# Designing an antibody Fv against the RecR Toprim domain

The target was the Toprim domain of recombination protein RecR from Polaromonas naphthalenivorans.

Target sequence: SKLCVVETPADQAALERTLAYRGLYFVLMGKLSPLDGVGPNDIGLQKLFDRAVPKDEHGQPLPAASREVQEVILATNFTAEGEATAHVIAQALKSRGMQVTRLARGVP

Starting Fv sequence: VH: QVQLVQSGAEVKKPGASVKVSCKASGYTSSTYGISWVRQAPGQGIEWMGWILSGYDSANYAQKVQGRVTMTTDRSTSTAYMDLRSLRSDDTAVYYCARLKEYEIGGRWYGSSELVWGQGTTVTVSS VL: DVVMTQSPLSLPVTLGQPASISCRSSQSVVDSDGTIKLNWFQQRPGQSPRRLIYKVSNRISGVPDRFSGSGSGTDFTLKISRVEAEDVGFYYCMQSLYLPLTFGGGTKVEIK

Predicted starting complex, target first:
Amino acid sequence: SKLCVVETPADQAALERTLAYRGLYFVLMGKLSPLDGVGPNDIGLQKLFDRAVPKDEHGQPLPAASREVQEVILATNFTAEGEATAHVIAQALKSRGMQVTRLARGVP
Amino acid sequence: QVQLVQSGAEVKKPGASVKVSCKASGYTSSTYGISWVRQAPGQGIEWMGWILSGYDSANYAQKVQGRVTMTTDRSTSTAYMDLRSLRSDDTAVYYCARLKEYEIGGRWYGSSELVWGQGTTVTVSS
Amino acid sequence: DVVMTQSPLSLPVTLGQPASISCRSSQSVVDSDGTIKLNWFQQRPGQSPRRLIYKVSNRISGVPDRFSGSGSGTDFTLKISRVEAEDVGFYYCMQSLYLPLTFGGGTKVEIK
Repeated sequence: SKLCVVETPADQAALERTLAYRGLYFVLMGKLSPLDGVGPNDIGLQKLFDRAVPKDEHGQPLPAASREVQEVILATNFTAEGEATAHVIAQALKSRGMQVTRLARGVP
Repeated sequence: QVQLVQSGAEVKKPGASVKVSCKASGYTSSTYGISWVRQAPGQGIEWMGWILSGYDSANYAQKVQGRVTMTTDRSTSTAYMDLRSLRSDDTAVYYCARLKEYEIGGRWYGSSELVWGQGTTVTVSS
Repeated sequence: DVVMTQSPLSLPVTLGQPASISCRSSQSVVDSDGTIKLNWFQQRPGQSPRRLIYKVSNRISGVPDRFSGSGSGTDFTLKISRVEAEDVGFYYCMQSLYLPLTFGGGTKVEIK
């Protein structure tokens, strides 16, 4: 299945109203902000990484065939912070072998 | 408190590249990232991009996209901005900036105050 | 790109008198959570820029309370209640909602 990452519950609701996507959602607790002091630990990025690429009892990432999430769709807004957050998530997940797609147009 | 020290002035010909360094003293953090701006002589300030140092994930201004690479080296607490295919309109003072951080109870937090490097003058002339 | 327009471009002021600098953005700089991504910077002659105010009205620690910011949507103002000699220099607004981050053209404050 696919996991769609959004910034807010309102963004999730807006996407659900389009009826274009019926997969899983992850709602971030905020956005990375190089200028306003919001880092990865403040917005739960580790929780997202563990959700997308869970680990076994020995701390090792599950093989791709065993994962529930096969693709992560980044649907943060096209704002400075939304783009920064999307880039960080994409780089981190791709390095773990996850297929990552940036949504071409975010929620209006 | 962190201080940012940039590399010295550079004189380059069109078509060359320049790599400006920005070394942090005091402490290292990968959390918040480093911003780069430039200021042409007698002109205002232009944002070039930022890099989130823990992930080496950068966003660049479209005007310089394809010619700039921003990196960090955690072992030396140094950020770099590499600008290629230089043109005369790249002549500017280049500044790095990052959030000032503070410690409470052994944890480091970012503030909205920015610490700036002293600037690096890059002159591009034929 | 979001265009930031400042006025006036030059602001001669008498010591001890107020100063007001206007900044207008070409589009809203209000984030979806209501946060307004508008900043003010000072650059004294020969120095690096210095952030004075973030999120419209929040002063950075160490910035004197004679500096204040206000505004909404697309219209913003920086005020200096009583200009001092150390306030000479350039002032820039900057929006941080959309990439690329963009600065206004600057306002030169000088003592007449």

Binder residues carry the prefix H: (heavy chain) or L: (light chain), and target residues have none. Numbering is sequential along each chain and follows no antibody scheme.

The site had two parts. Residues K31 to D42, mostly loop, placed nonpolar P34 and L35 beside acidic D36. Residues N77 to A92, mostly helix, offered nonpolar A80, A84 and V88 among E81, E83, H87 and Q91. In the starting design, H:W50 spanned both parts, H:L52 and H:Y55 lay against V88, and L:K37 and L:R51 paired with D36.

All structures and binding outcomes here were computed rather than measured. Each mutant was compared with the parent sequence, meaning the best design up to that point.

## 1. H:S35D

With H:S35D, the Fv was predicted to bind far more loosely. The small CDR-H1 serine had only grazed L35, and the mutant could not be placed reliably on the target. A charge may have been costly so near a nonpolar side chain, but there were no dependable contacts to confirm this.

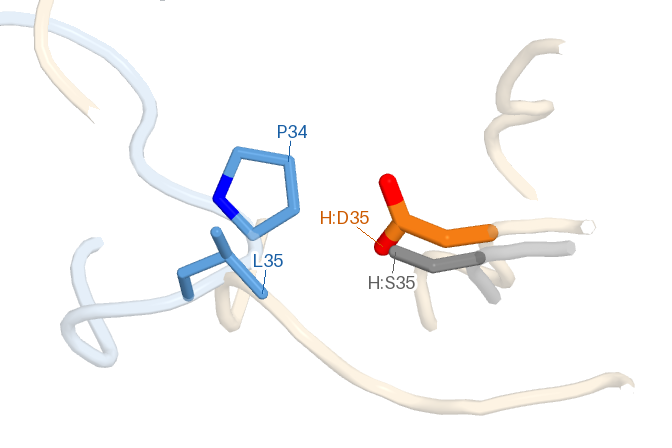
H:S35D laid onto the parent's pose near P34 and L35, with the old side chain gray, the new one orange and target residues blue. Dashes in these pictures mark polar contacts in a single prediction; only those that persist from model to model count as bonds in the text.

## 2. H:L99P

According to the structural model, H:L99P increased binding. The CDR-H3 leucine had rested on P34 and L35, whereas proline sat against G37. Hydrogen bonds appeared from H:Y32 to D42 and from H:S112 to D36, while L:K37 lost its salt bridge to D36. Proline restricts the backbone and may have held the loop in a more suitable shape. This mutant became the parent sequence.

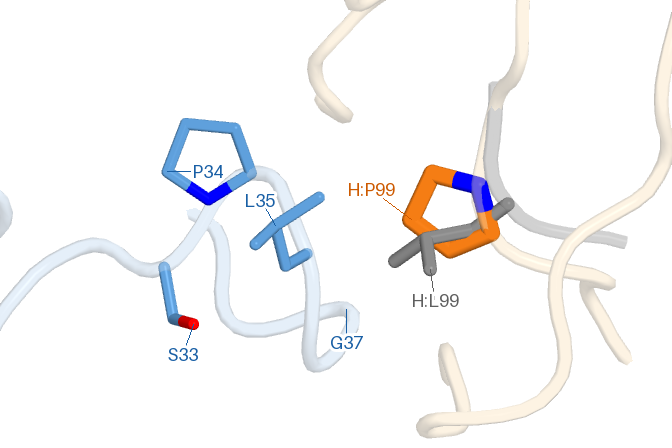
H:L99P beside S33, P34, L35 and G37.

## 3. H:Y55F and L:L101Q

When H:Y55F and L:L101Q were introduced, the predicted verdict was impairment. Phenylalanine kept the tyrosine's contacts with P40 and V88 and added Q91. In CDR-L3, glutamine only brushed L35 and A80, where leucine had packed against L35. H:W50 also lost L35 and A84. Poorer nonpolar cover of L35 was a plausible cause, although the changes were not tested separately.

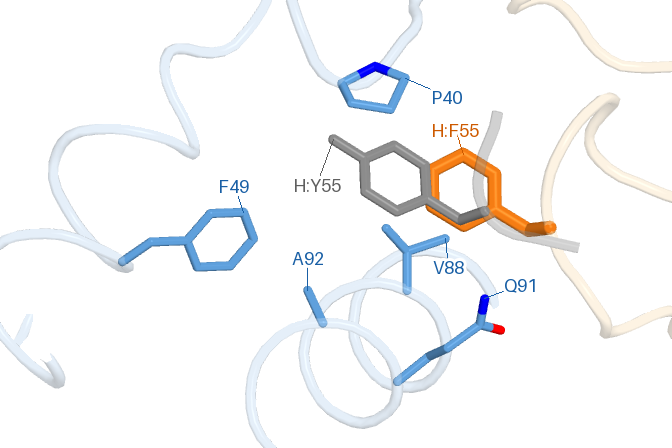
H:Y55F with P40, V88, Q91 and A92.

## 4. H:G110L and H:S112K

The mutant carrying H:G110L and H:S112K was predicted to bind much like the parent sequence. Leucine settled against G37, which glycine had hardly reached, and lysine stayed against D36 without the serine's hydrogen bond. L:R51 gained packing with L35, but H:Y32 lost its packing along G37 to G39, so gains and losses may have cancelled.

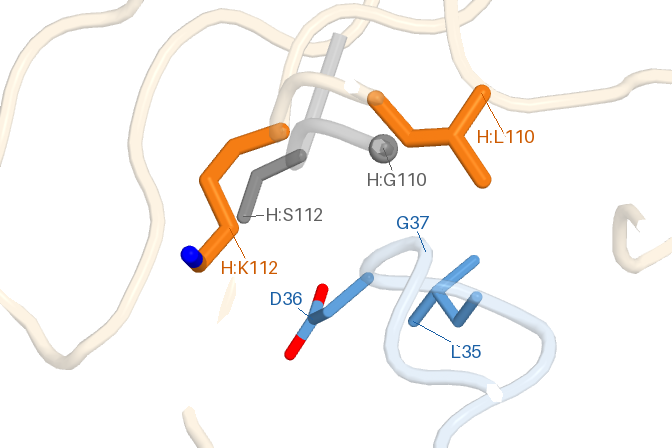
H:G110L and H:S112K near L35, D36 and G37.

## 5. H:D56E and L:D31E

In the model, H:D56E with L:D31E left binding about the same. Both changes lengthened an acidic side chain. H:E56 remained at the fringe of Q91, and L:E31 kept the salt bridge to K31 but now lay near acidic E7 as well as E81. H:R107 lost its salt bridge to D42 at no evident net cost.

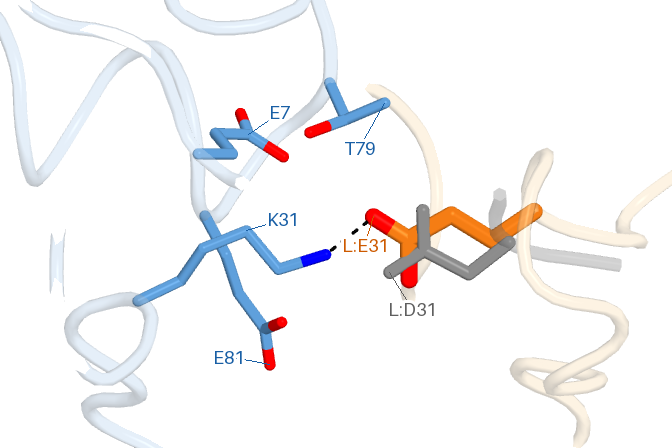
L:D31E among E7, K31, T79 and E81.

## 6. L:D31Y

For L:D31Y, the computed verdict was essentially no change. Tyrosine gave up the salt bridge to K31, removed the like-charge approach to E81, and leaned on N77 and T79 instead. This CDR-L1 position apparently did as well with aromatic packing as with mixed electrostatics.

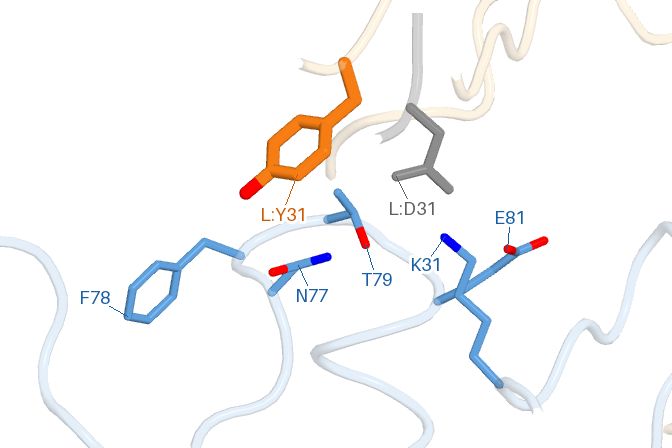
L:D31Y with K31, N77, T79 and E81.

## 7. L:Y54D

With L:Y54D, the Fv was expected to bind more loosely. The framework tyrosine had made only glancing contact with D36. Aspartate put a negative charge beside that carboxylate, and the hydrogen bond from H:S112 to D36 disappeared. Repulsion was the likely cause, since charges act even where there is little packing.

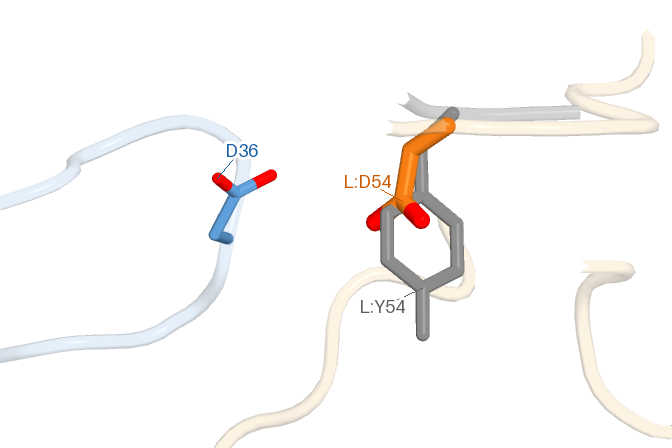
L:Y54D next to D36.

## 8. H:W50Y and H:S57T

According to the model, H:W50Y with H:S57T greatly decreased binding. Tryptophan had covered P34, L35, A80 and A84, but tyrosine reached only P34. Threonine still touched H87, yet lost the serine's hydrogen bond to it and its contact with V88. Neighboring H:L52 and H:Y55 lost packing too. The smaller ring, the branched threonine or both probably disturbed the fit of CDR-H2.

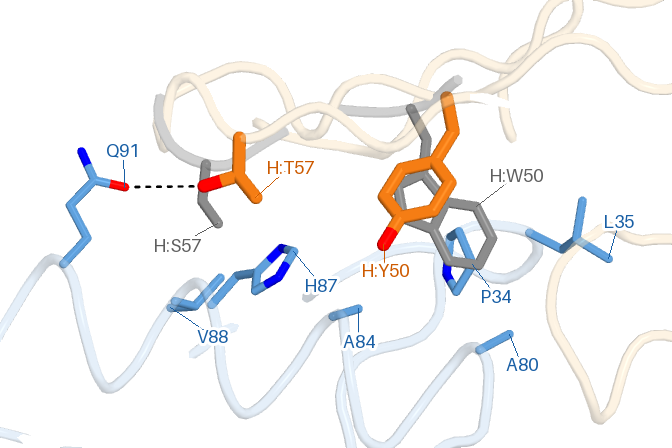
H:W50Y and H:S57T with P34, L35, A80, A84, H87 and V88.

## 9. H:L52F and L:L99K

Once H:L52F and L:L99K were introduced, the predicted verdict was improvement. Phenylalanine kept L32 and V88 and extended to P34 and P40. Lysine retained the leucine's packing with A80 and turned its contact with E83 into a salt bridge, as suits a long aliphatic chain with a positive tip. H:S111 gained a backbone hydrogen bond to G37, while H:Y32 and H:R107 lost their bonds to D42. Either change could have produced the gain, and both entered the parent sequence.

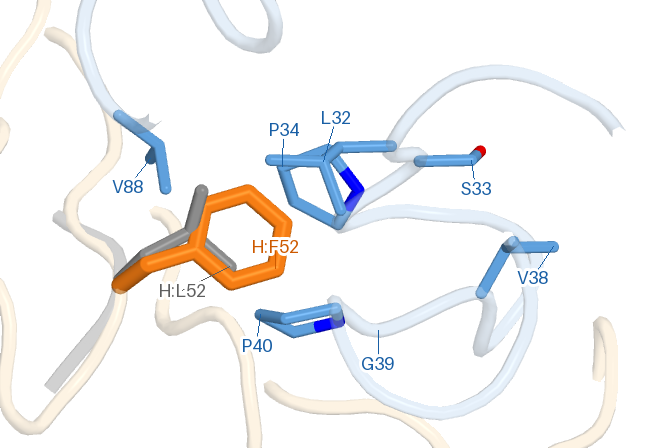
H:L52F with L32, P34, P40 and V88.

## 10. H:Y55S and L:Y98V

The mutant with H:Y55S and L:Y98V was modeled as binding more loosely. H:Y55 had lain across P40, V88 and A92, whereas serine merely skimmed Q91. Valine gave up the packing of L:Y98 against T79 and scarcely met F78 and A80. L:L101 also came away from L35. Lost packing probably explained the decline, though the share due to each ring was unknown.

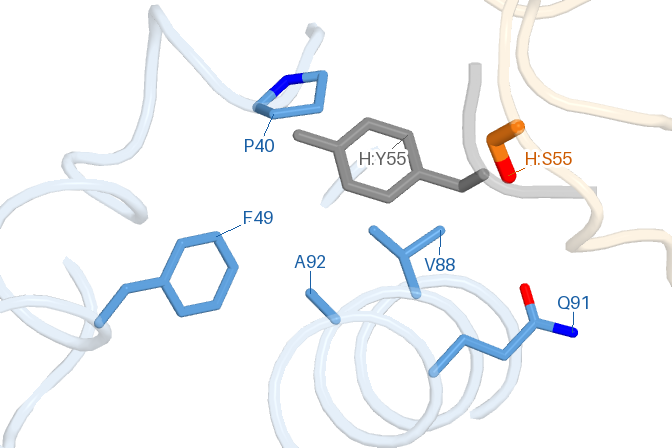
H:Y55S with P40, V88, Q91 and A92.

## 11. H:L114Y

The structural model indicated that H:L114Y decreased binding. Leucine had packed against L35, while tyrosine packed against P34 and L35 and hydrogen-bonded to their backbones. Further contacts appeared elsewhere, so the contacts did not explain the result. Crowding, or the cost of burying a hydroxyl, was possible.

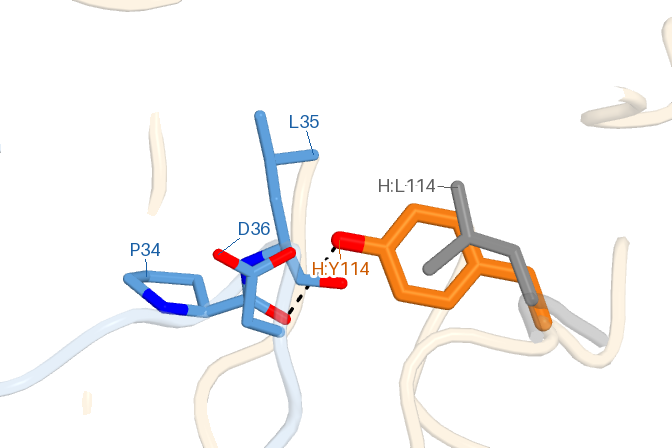
H:L114Y beside P34, L35 and D36.

## 12. H:N59H and H:S112R

With H:N59H and H:S112R in place, the computed verdict was no appreciable change. Histidine packed against E83, A84 and H87, which asparagine had only grazed, and hydrogen-bonded to H87. Arginine replaced the serine's hydrogen bond to D36 with a salt bridge. These gains may have been offset as H:F52 left P40 and H:S111 lost its bond to G37.

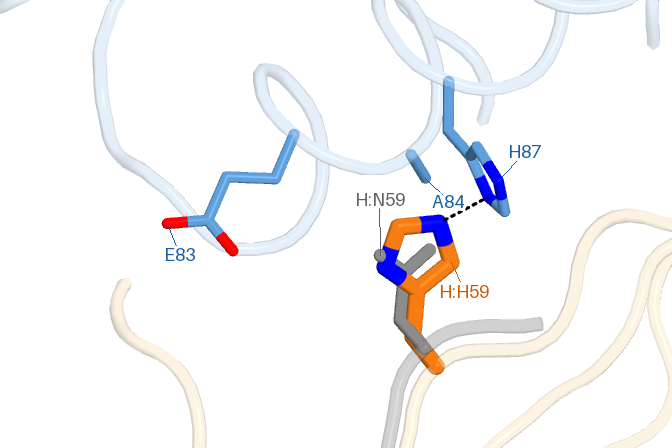
H:N59H with E83, A84 and H87.

## 13. H:Y55Q and H:S112K

Given H:Y55Q and H:S112K, the Fv was predicted to bind about as tightly as the parent sequence. Glutamine kept V88 but not P40 or A92, and lysine rested against D36 in place of the hydrogen bond. H:Y32 regained its bond to D42, and L:K37 its salt bridge to D36. An aromatic ring at H:55 thus seemed dispensable, at least in this pairing.

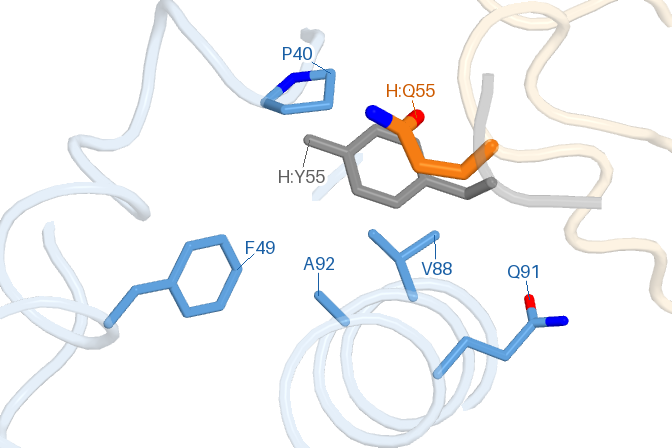
H:Y55Q with P40, V88, Q91 and A92.

## 14. H:G110R and H:L114V

According to the model, H:G110R with H:L114V decreased binding. Arginine packed against G37, which glycine had just brushed, and formed a salt bridge with D42. The shorter valine, however, nearly lost touch with L35, and H:S111 and H:S112 lost their hydrogen bonds to the target loop. Together with mutant 11, this suggested that leucine was a good size for H:114, although the arginine could also have contributed.

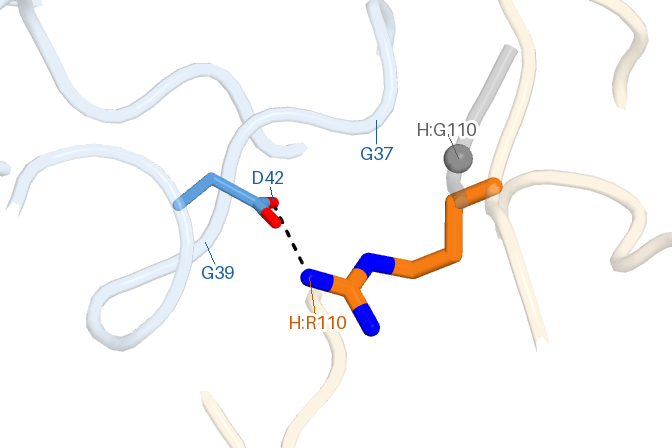
H:G110R with G37, G39 and D42.

## 15. H:Y55R and H:N59S

When H:Y55R and H:N59S were combined, the predicted verdict was impairment. Neither new residue held a lasting contact with the target. The tyrosine's packing with P40, V88 and A92 was gone, as was the asparagine's light touch on the helix. Arginine plausibly suited that nonpolar patch poorly, but its effect was not isolated.

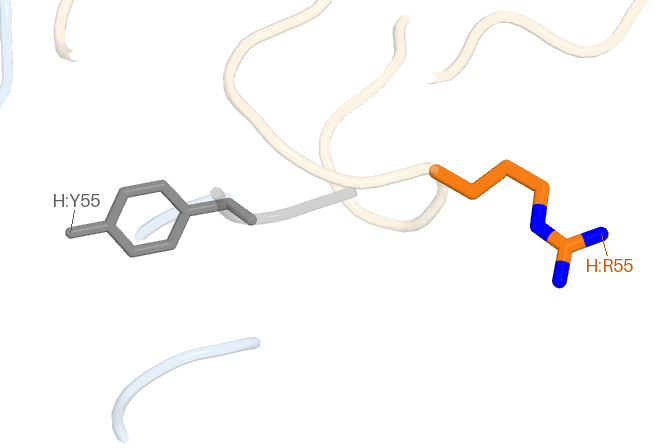
H:Y55R, with the parent binder laid onto the mutant's pose.

## 16. H:F52L and H:S57A

The mutant bearing H:F52L and H:S57A was expected to bind much like the parent sequence. Leucine kept L32 and V88 while releasing P34 and P40. Alanine stayed against H87 and V88 without the hydrogen bond to H87, and H:Y32 again bonded to D42. Neither the ring at H:52 nor the hydroxyl at H:57 appeared essential. The parent sequence stayed as it was.

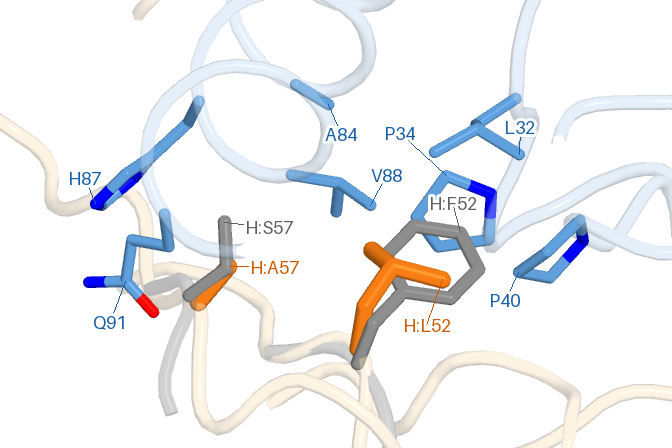
H:F52L and H:S57A with L32, P34, P40, H87 and V88.

## 17. H:G33W and H:F52L

In the structural model, H:G33W with H:F52L increased binding. The CDR-H1 glycine had hardly reached P34, whereas tryptophan lay along L32, S33 and P34 and hydrogen-bonded to the backbone of V38. Leucine kept P40 and V88 but left L32 and P34, and H:S111 lost its bond to G37. The smaller leucine may have made room for the indole, so the changes could have worked as a pair. Both were kept.

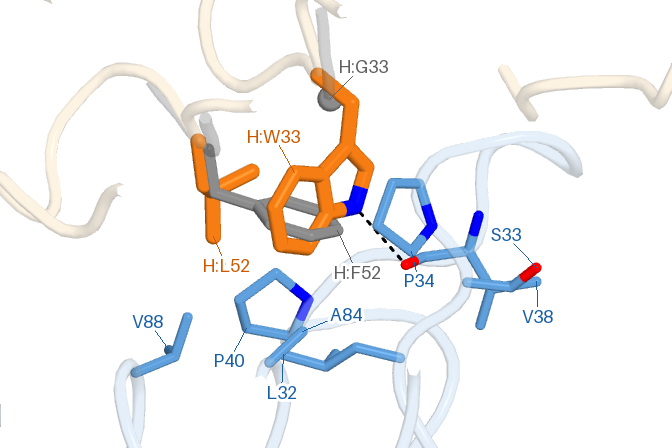
H:G33W and H:F52L with L32, S33, P34, V38, P40 and V88.

## The resulting design

Mutant 17 was the best design overall, with a confidently modeled interface and far better predicted binding than the start. Its net changes were H:G33W, H:L99P and L:L99K, since H:52 had returned to leucine.

Final Fv sequence: VH: QVQLVQSGAEVKKPGASVKVSCKASGYTSSTYWISWVRQAPGQGIEWMGWILSGYDSANYAQKVQGRVTMTTDRSTSTAYMDLRSLRSDDTAVYYCARPKEYEIGGRWYGSSELVWGQGTTVTVSS VL: DVVMTQSPLSLPVTLGQPASISCRSSQSVVDSDGTIKLNWFQQRPGQSPRRLIYKVSNRISGVPDRFSGSGSGTDFTLKISRVEAEDVGFYYCMQSLYKPLTFGGGTKVEIK

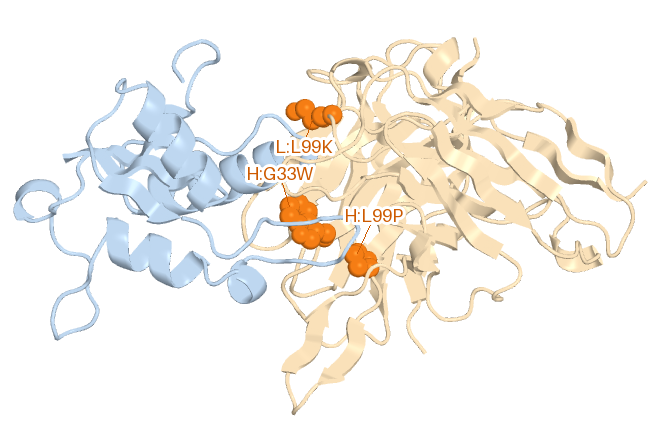
The final complex, with the target pale blue, the binder pale orange and the side chains that differ from the start as orange spheres.

## What the target wanted from a binder

The predictions favored close nonpolar cover of L32 to L35, with tryptophans at H:33 and H:50 and leucines at H:114 and L:101. They also favored proline at H:99, against G37. The patch around P40 and V88 accepted leucine or phenylalanine at H:52, and no mutant replacing the tyrosine at H:55 improved on its parent. Small serine or alanine fitted at H:57, beside H87.

Around this core, the favored design met acidic residues with positive or hydrogen-bonding partners: L:R51 and H:S112 for D36, L:K37 for E81, L:K99 for E83 and H:R107 for D42. Positions L:31, H:56 and H:112 tolerated the alternatives tried, without predicted gain.

The predictions argued against aspartate at H:35 near L35 or at L:54 near D36, and against tyrosine at H:114 despite its added contacts. Less directly, paired changes cautioned against shrinking H:W50, H:L114 or L:Y98, making L:L101 polar, or placing serine or arginine at H:55.